# Reshaping a nanobody against a lipoprotein

The starting design was a nanobody, a single antibody domain of 114 residues, set against a largely helical surface of a lipoprotein. All structures and binding effects described here were computed, and none were measured.

Target sequence: MSTSRRATGAAALLVMVTGVAGCGSSQLFHDSTTAASYQGGRVSVDQVDQAVQGIKTAFGANAATFDAKTAITYLLFADEFQRVAGENGGAVSAAQARGEFAQRKVSNPSTAAVTALRSNIALGNIGRNPQGVAEINKLLQQQSVQVNPRFGTWSKSNGVIATNEPWILSAKKS

Starting nanobody: QVQLVETGGGLVQPGGSLRLSCTASGFIKNTIFMTWYRQAPGKQRELVAVINVLNNETNYTDSVRGRFTISRDNTKNMVYLQMNSLKPEDTAVYYCNVGDPDSWGQGTQVTVSS

Folding the sequences together gives this model.
Amino acid sequence: MSTSRRATGAAALLVMVTGVAGCGSSQLFHDSTTAASYQGGRVSVDQVDQAVQGIKTAFGANAATFDAKTAITYLLFADEFQRVAGENGGAVSAAQARGEFAQRKVSNPSTAAVTALRSNIALGNIGRNPQGVAEINKLLQQQSVQVNPRFGTWSKSNGVIATNEPWILSAKKS
Amino acid sequence: QVQLVETGGGLVQPGGSLRLSCTASGFIKNTIFMTWYRQAPGKQRELVAVINVLNNETNYTDSVRGRFTISRDNTKNMVYLQMNSLKPEDTAVYYCNVGDPDSWGQGTQVTVSS
């Protein structure tokens, strides 16, 4: 829940303040500036956009698969990825990530882009180590993530953001 | 509960190729990594290849880099290992893991011998 409520104080009534009838997934997401959240943190739509833009600018075709769902995961779990990488000899500093951007002639990357690149490198480092691989998979399988419907829905069984099927968006909470 | 079945092993001459498959049934809880491991007699199980399912990036232990390729079927819970230019030191039982470190199949034997 974001600072958007600081100006109104009517957030609880807003499910009905906007006059919305029904309790679809769009009404559970009362802050359109949030991309995703869980118990350990949240990520804004602006951070996702900055990360995707920064990574694609610096890496071009090598970032072809880096989309908003990937960015959300990289940003939302960034601290956990660094912790696991550090336990397995591969934590990644902001200075290291900024160095990679500088080598590609991007001298002032956004904080979100730096964080996303740190996560990407950390996951690569973790992927060399069975204990780290197992820890990351287990960690994500335990999370319940609230995802802005424009990006998809958290699949707890697979621990990823899945693309919404039309029937998922139309299904109510019952 | 996931059940893993590795297939595709066999006896092959040095320089030969094999393609391993991991068929998963049941509900798979996985997040970022799908993996292949191998275990030679008297040795510990070692990581061979890993794929990051978020971005499809792969990583390999040094002894197989350039010879083995891990891949997955995005529409199914299947993972593959293409093994080319096989050497006697690749002889092992190969296991997949699809995100649950406590779930293992029986593995598939790969034997590289003249």

Residues are numbered sequentially along each chain, without an antibody numbering scheme.

Of the nanobody's three binding loops, CDR1 made the most extensive contact. Its Ile32 and Phe33 lay against a hydrophobic patch that included the target's Phe81, Leu123, Ile126 and Ile136, while Thr31 hydrogen-bonded to the target's Asn137. In CDR2, Leu54 rested on the target's Thr73, and Asn55 hydrogen-bonded to its Tyr74 and Asn120. The short CDR3 touched the target's Ala134 and Gln141, and the framework residues Tyr37 and Leu47 met its Pro130.

Each candidate was made from the best design so far, the current lead, and compared with it.

## N30F

The first candidate, carrying N30F in CDR1, was predicted to bind more tightly than the starting design. Asn30 had only grazed the target's Asn158. Phe30 packed against the target's Leu140, Trp154, Asn158 and Gly159, and the nanobody shifted its pose. An aromatic ring probably suited the nonpolar leucine and tryptophan surfaces better than a small polar amide did. This candidate became the current lead.

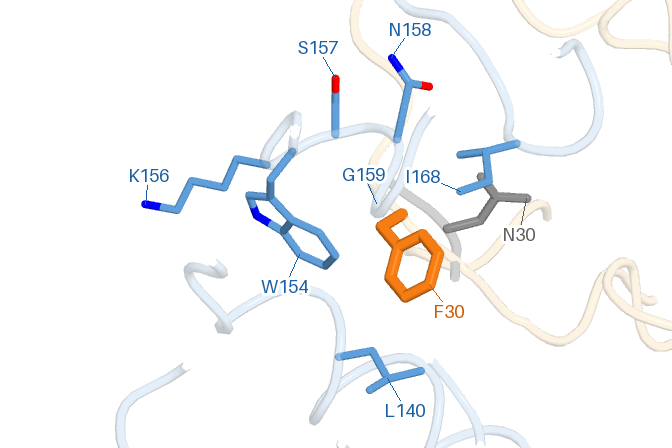
N30F near the target's Leu140, Trp154 and Asn158, with the old side chain in gray, the new one in orange and target residues in blue. The close-ups each come from a single predicted structure, whose polar contacts are dashed; the text goes by what most predictions agree on, which may be fewer bonds.

## F33S

F33S, also in CDR1, was expected to reduce affinity sharply. Phe33 had packed against the target's Leu123, Ile126, Gly127, Val133 and Ile136, with its backbone hydrogen-bonded to Asn137. With serine there, no reliable binding pose emerged. Serine is small and polar, so the likely cause was the loss of a large, well-fitted hydrophobic surface. Phe33 stayed.

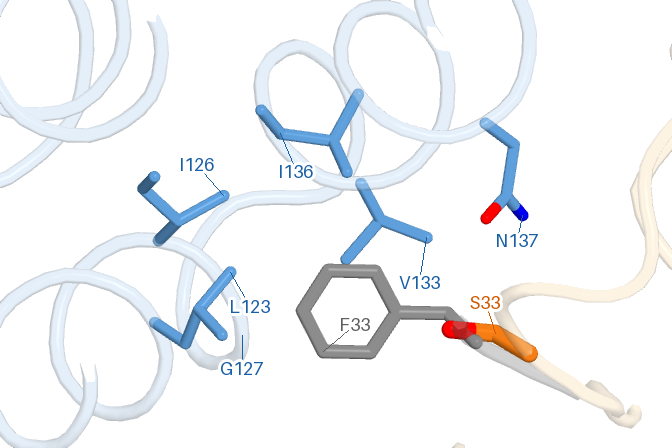
F33S laid onto the earlier pose, beside the target's Leu123, Ile126, Val133 and Ile136.

## F30L and V50P

Pairing F30L in CDR1 with V50P in CDR2 gave a candidate predicted to bind far more weakly. In the lead, Phe30 covered the target's Leu140 and Trp154, and Val50 touched its Val133. The new candidate could not be placed with confidence. Leucine offers less surface than phenylalanine, and proline can disrupt a strand because it lacks a backbone NH, but the two effects could not be separated. Both changes were dropped.

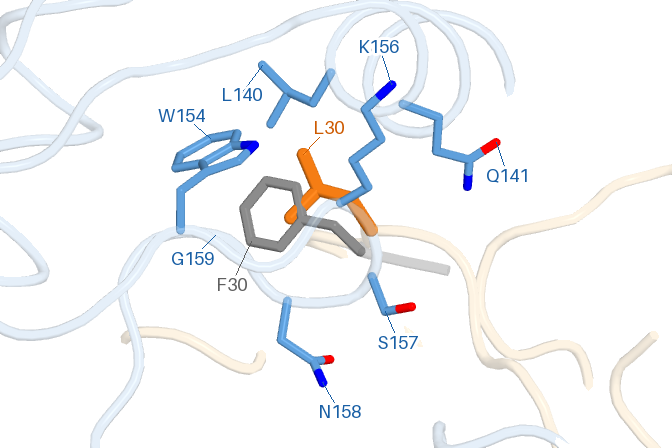
F30L near the target's Leu140, Trp154 and Gly159.

## I28T

The CDR1 change I28T was expected to enhance affinity. Ile28 had brushed the target's Ser157, and Thr28 made similarly faint contact with Lys156 and Ser157, although the overall pose moved. A smaller side chain with a hydroxyl may be more comfortable beside this polar loop, but such light contacts do not really explain the gain. Thr28 joined Phe30 in the current lead.

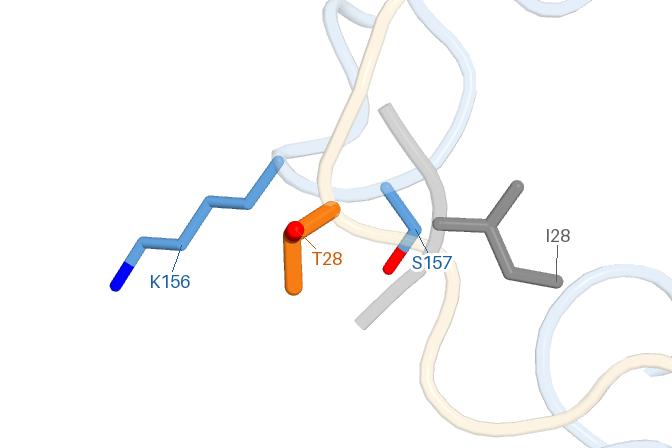
I28T beside the target's Lys156 and Ser157, with the old binder laid onto the new pose.

## G99R

With G99R in CDR3, the nanobody was predicted to bind much more weakly. Gly99 had sat just within reach of the target's Asn137 and Gln141, and the arginine version had no dependable pose. Glycine takes up little room and allows backbone angles that other residues find difficult, so arginine may have crowded the helix or distorted the loop. The lead kept its glycine.

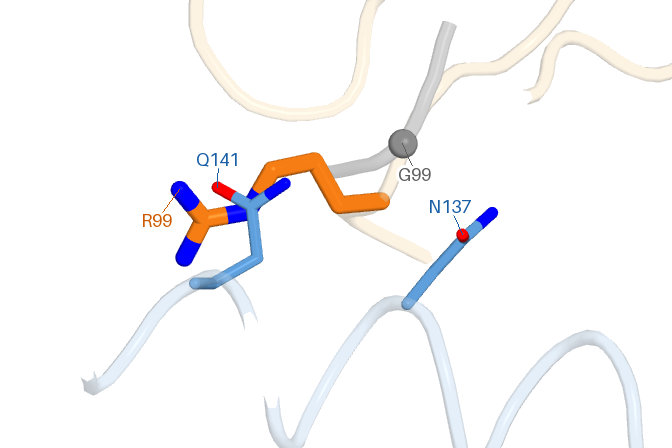
G99R laid onto the earlier pose, next to the target's Asn137 and Gln141.

## T28I and G99N

The next candidate combined T28I, a return to the original CDR1 residue, with G99N in CDR3, and a large drop in affinity was expected. The contacts gave no explanation: position 28 still skimmed the target's Lys156 and Ser157, and position 99 its Asn137 and Gln141. The reversal undid an earlier gain, so the loss cannot be assigned to Asn99 alone. Neither change was kept.

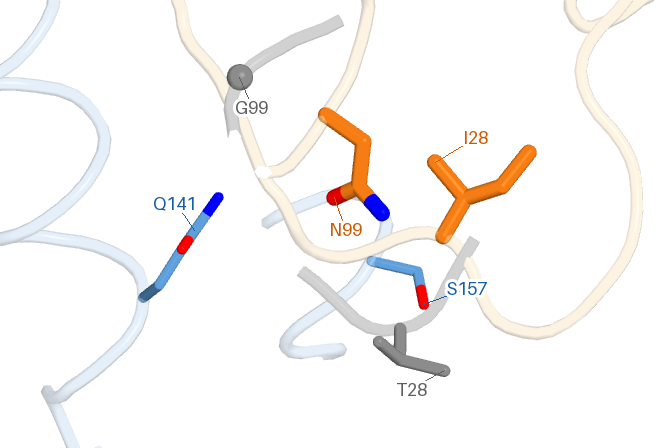
T28I and G99N near the target's Ser157 and Gln141, with the old binder laid onto the new pose.

## F27T and F30P

Two CDR1 changes, F27T and F30P, were together predicted to tighten binding. Phe27 had hardly met the target's Lys156 and Ser157, and Thr27 made no lasting contact. Phe30 had by then been packing on the target's Thr73, Phe77, Leu140, Trp154 and Gly159. Pro30 retained Leu140 and Trp154 and added Ser155, while the nanobody's Phe33 lost its packing against the target's Asn137.

The gain therefore did not come from a broader footprint. Proline may have stiffened the loop in a useful shape while still presenting a nonpolar ring, though Thr27 could equally have contributed. Both changes passed into the current lead.

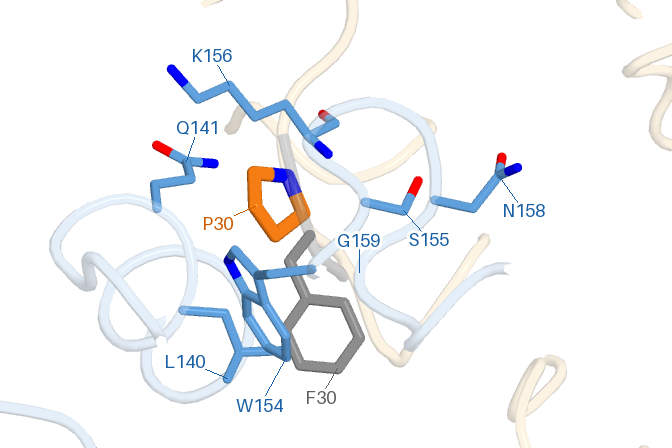
F30P beside the target's Leu140, Trp154 and Ser155.

## I32T

I32T in CDR1 was expected to reduce affinity greatly. Ile32 had packed on the target's Phe81, Leu123, Ile136 and Leu140, and its backbone had hydrogen-bonded to Asn137. Thr32 kept only Leu123. The pose shifted, pulling the nanobody's Lys29 off the target's Gln141 and its Pro30 off Leu140 and Trp154.

Threonine branches like isoleucine but is shorter and polar, and it probably filled this hydrophobic site poorly. The losses at neighboring positions suggest that Ile32 helped seat the whole loop, and it remained in the lead.

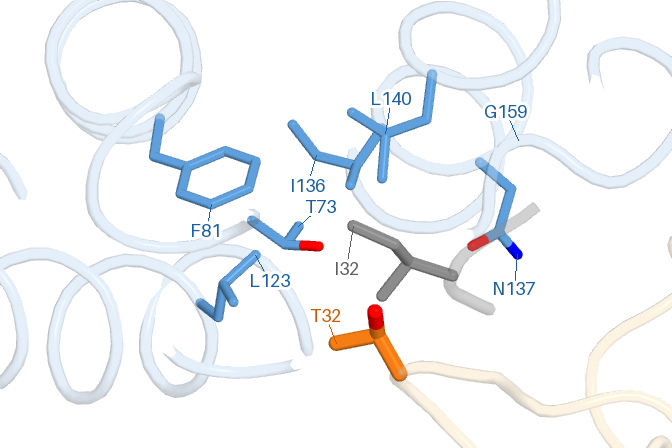
I32T among the target's Phe81, Leu123, Ile136 and Leu140.

## T31I and N52F

Much weaker binding was predicted for T31I in CDR1 together with N52F in CDR2. Thr31 had hydrogen-bonded to the target's Asn137, and Asn52 had lightly touched its Leu123. No convincing pose was found for the pair. Isoleucine has no hydroxyl to make that bond, and phenylalanine may have been too bulky for its site, so either could have been responsible. The lead was unchanged.

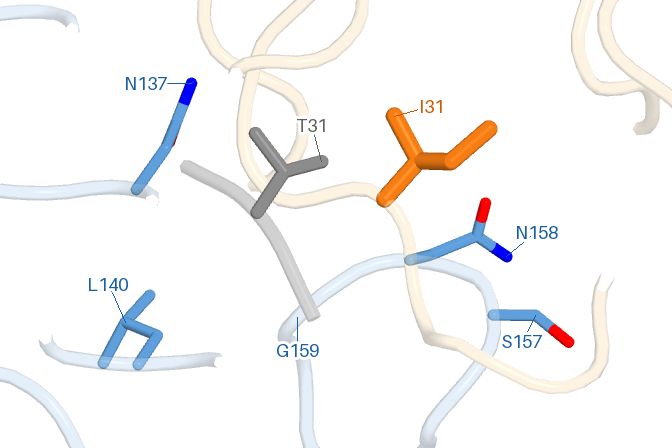
T31I laid onto the earlier pose, near the target's Asn137 and Leu140.

## P30L and M34K

A candidate with P30L and M34K, both in CDR1, was predicted to bind more weakly. Like Pro30, Leu30 packed on the target's Leu140 and Trp154. It traded Ser155 for Lys156, with which it formed a backbone-to-backbone hydrogen bond. Position 34 only grazed the target's Asn158 before and after.

These contacts do not account for the decline. Losing proline's rigidity is one possibility. Another is that lysine put a charge at a position that usually faces into the antibody core. The pair was discarded.

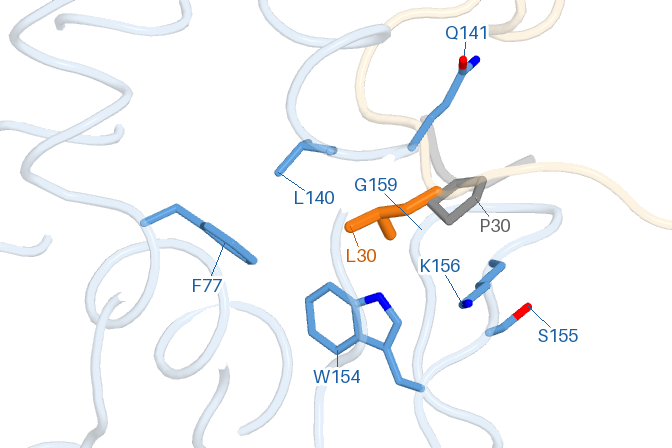
P30L beside the target's Leu140, Trp154 and Lys156.

## I32L and V50Q

Combining I32L in CDR1 with V50Q in CDR2 was expected to reduce affinity severely. The lead's Ile32 sat against the target's Phe81, Leu123, Ile136 and Leu140, and its Val50 against Val133, whereas the candidate had no trustworthy pose. Leucine is as large as isoleucine but branches differently, and glutamine brings a polar group to a nonpolar contact. Either mismatch might have mattered, and neither change went forward.

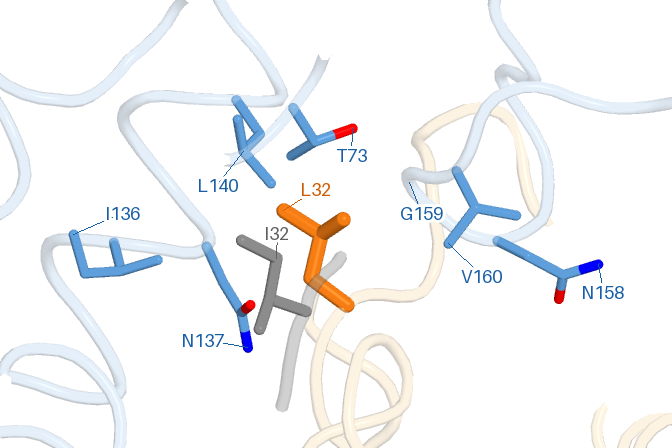
I32L laid onto the earlier pose, near the target's Ile136, Asn137 and Leu140.

## F33I and N59R

With F33I in CDR1 and N59R in CDR2, the nanobody was predicted to bind far more weakly. Phe33 had spanned the target's patch from Leu123 to Ile136, and Asn59 had rested on its Gly127 and Arg128. The candidate could not be reliably positioned. Isoleucine is hydrophobic but lacks the broad, flat ring, and Arg59 might have been repelled by the target's Arg128. With both changes present, the cause stayed open, and the lead stood.

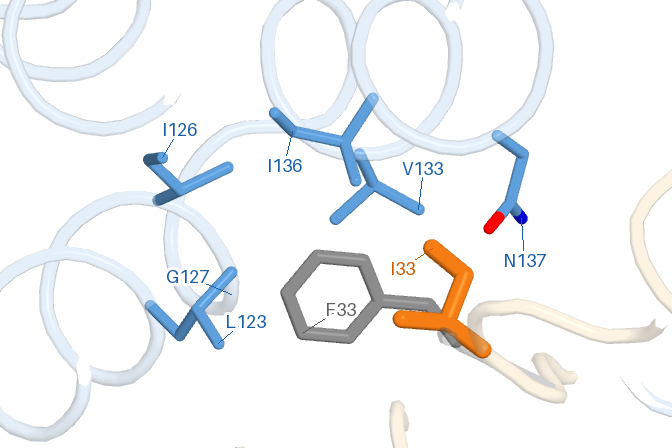
F33I laid onto the earlier pose, facing the target's Leu123, Ile126, Val133 and Ile136.

## N59Q

N59Q alone, in CDR2, left the expected affinity about the same. Like Asn59, Gln59 packed on the target's Gly127 and Arg128, and the longer side chain also hydrogen-bonded to the backbone of Gly124. An extra hydrogen bond need not help, since it may only replace one made with water. The lead retained Asn59.

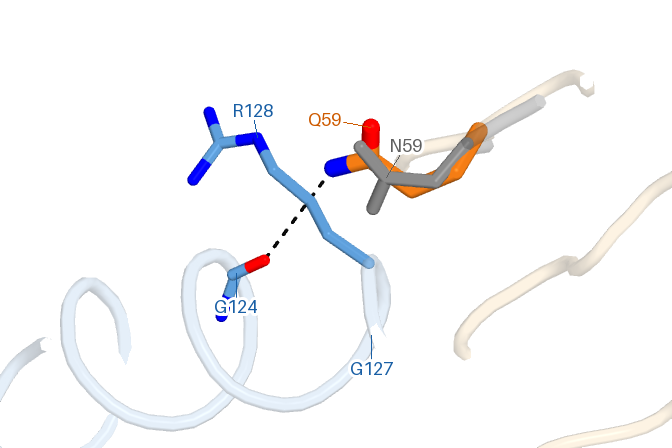
N59Q beside the target's Gly124, Gly127 and Arg128.

## L54Y and N55V

The neighboring CDR2 changes L54Y and N55V were expected to enhance affinity. Leu54 had packed on the target's Thr73 and Tyr74, whereas Tyr54 lay against Thr70 and Thr73 and hydrogen-bonded to the latter. Asn55 had hydrogen-bonded to the target's Tyr74 and Asn120, and Val55 gave up those bonds to pack on Tyr74. Elsewhere, the nanobody's Pro30, Tyr37 and Val50 gained contact with the target's Gly159, Pro130 and Gly127, respectively.

Tyrosine's ring and hydroxyl plausibly suited the partly polar threonines, while valine offered a nonpolar partner for the target's aromatic ring. Neither was tested alone, and they entered the current lead together.

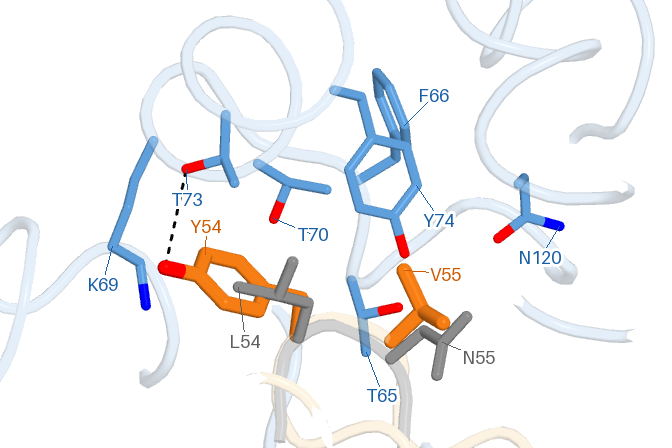
L54Y and N55V near the target's Thr70, Thr73, Tyr74 and Asn120.

## K29E and F33H

K29E and F33H, both in CDR1, produced a candidate predicted to bind much more weakly. Lys29 had packed on the target's Gln141, and Phe33 on the hydrophobic patch around Ile126 and Val133. The candidate had no credible pose. Histidine is aromatic but smaller and more polar than phenylalanine, which fits the earlier losses at this position, although the charge reversal at position 29 may also have contributed. Both changes were set aside.

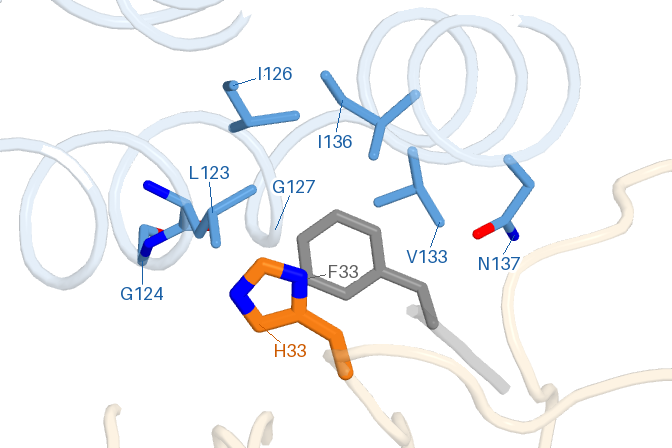
F33H among the target's Leu123, Ile126, Val133 and Ile136.

## P101F

For P101F in CDR3, a steep reduction in affinity was expected. Pro101 had packed on the target's Ala134, and Phe101 reached both Ala134 and Val133. However, the nanobody's Thr28 lost a hydrogen bond to the backbone of the target's Ser157, and its Tyr37 came off Pro130. The larger ring may have pushed the nanobody out of position, or the loop may have needed proline's constraint. Pro101 was retained.

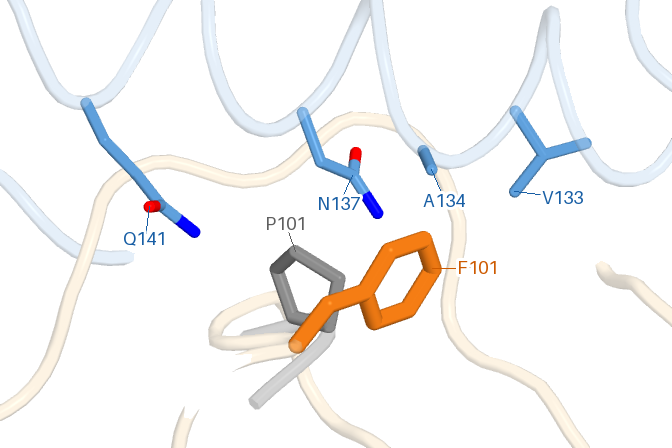
P101F next to the target's Val133 and Ala134.

## The final design

The best design overall was the lead that emerged from L54Y and N55V. It differed from the start by F27T, I28T, N30P, L54Y and N55V, had a confidently modelled interface, and was predicted to bind far more tightly than the starting nanobody.

Final nanobody: QVQLVETGGGLVQPGGSLRLSCTASGTTKPTIFMTWYRQAPGKQRELVAVINVYVNETNYTDSVRGRFTISRDNTKNMVYLQMNSLKPEDTAVYYCNVGDPDSWGQGTQVTVSS

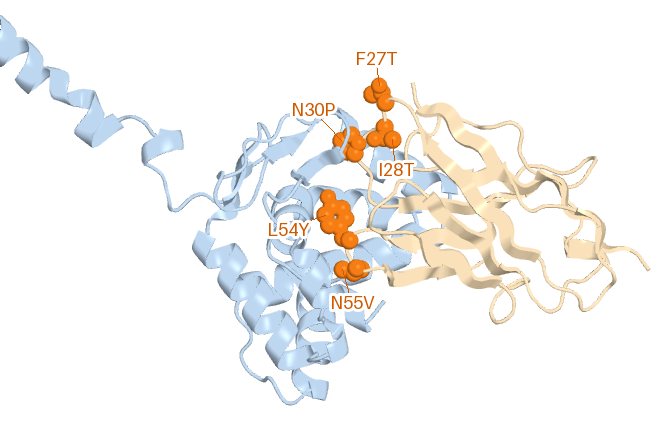
The final complex, with the target in pale blue, the nanobody in pale orange and the side chains that differ from the start as orange spheres.

## What this target wants from a binder

Above all, the predictions favored Ile32 and Phe33 on the target's hydrophobic patch of Phe81, Leu123, Ile126, Val133, Ile136 and Leu140. Both also hydrogen-bonded through their backbones to the target's Asn137, as did the neighboring Thr31. Around this core, they favored a nonpolar ring at binder position 30 against the target's Leu140 and Trp154, either phenylalanine or, together with Thr27, proline. A small polar Thr28 was preferred beside the target's Ser157.

In CDR2, the favored pair was Tyr54 and Val55 against the target's Thr70, Thr73 and Tyr74. Binder position 59 accepted either asparagine or glutamine. Val50 looked worth keeping, although it was only ever replaced alongside other changes.

The predictions argued most clearly against small polar residues at binder positions 32 and 33, and against bulky replacements for Gly99 and Pro101 in CDR3. They favored side chains that fitted their own site while leaving the rest of the interface seated, since an added contact or hydrogen bond did not by itself make a better design.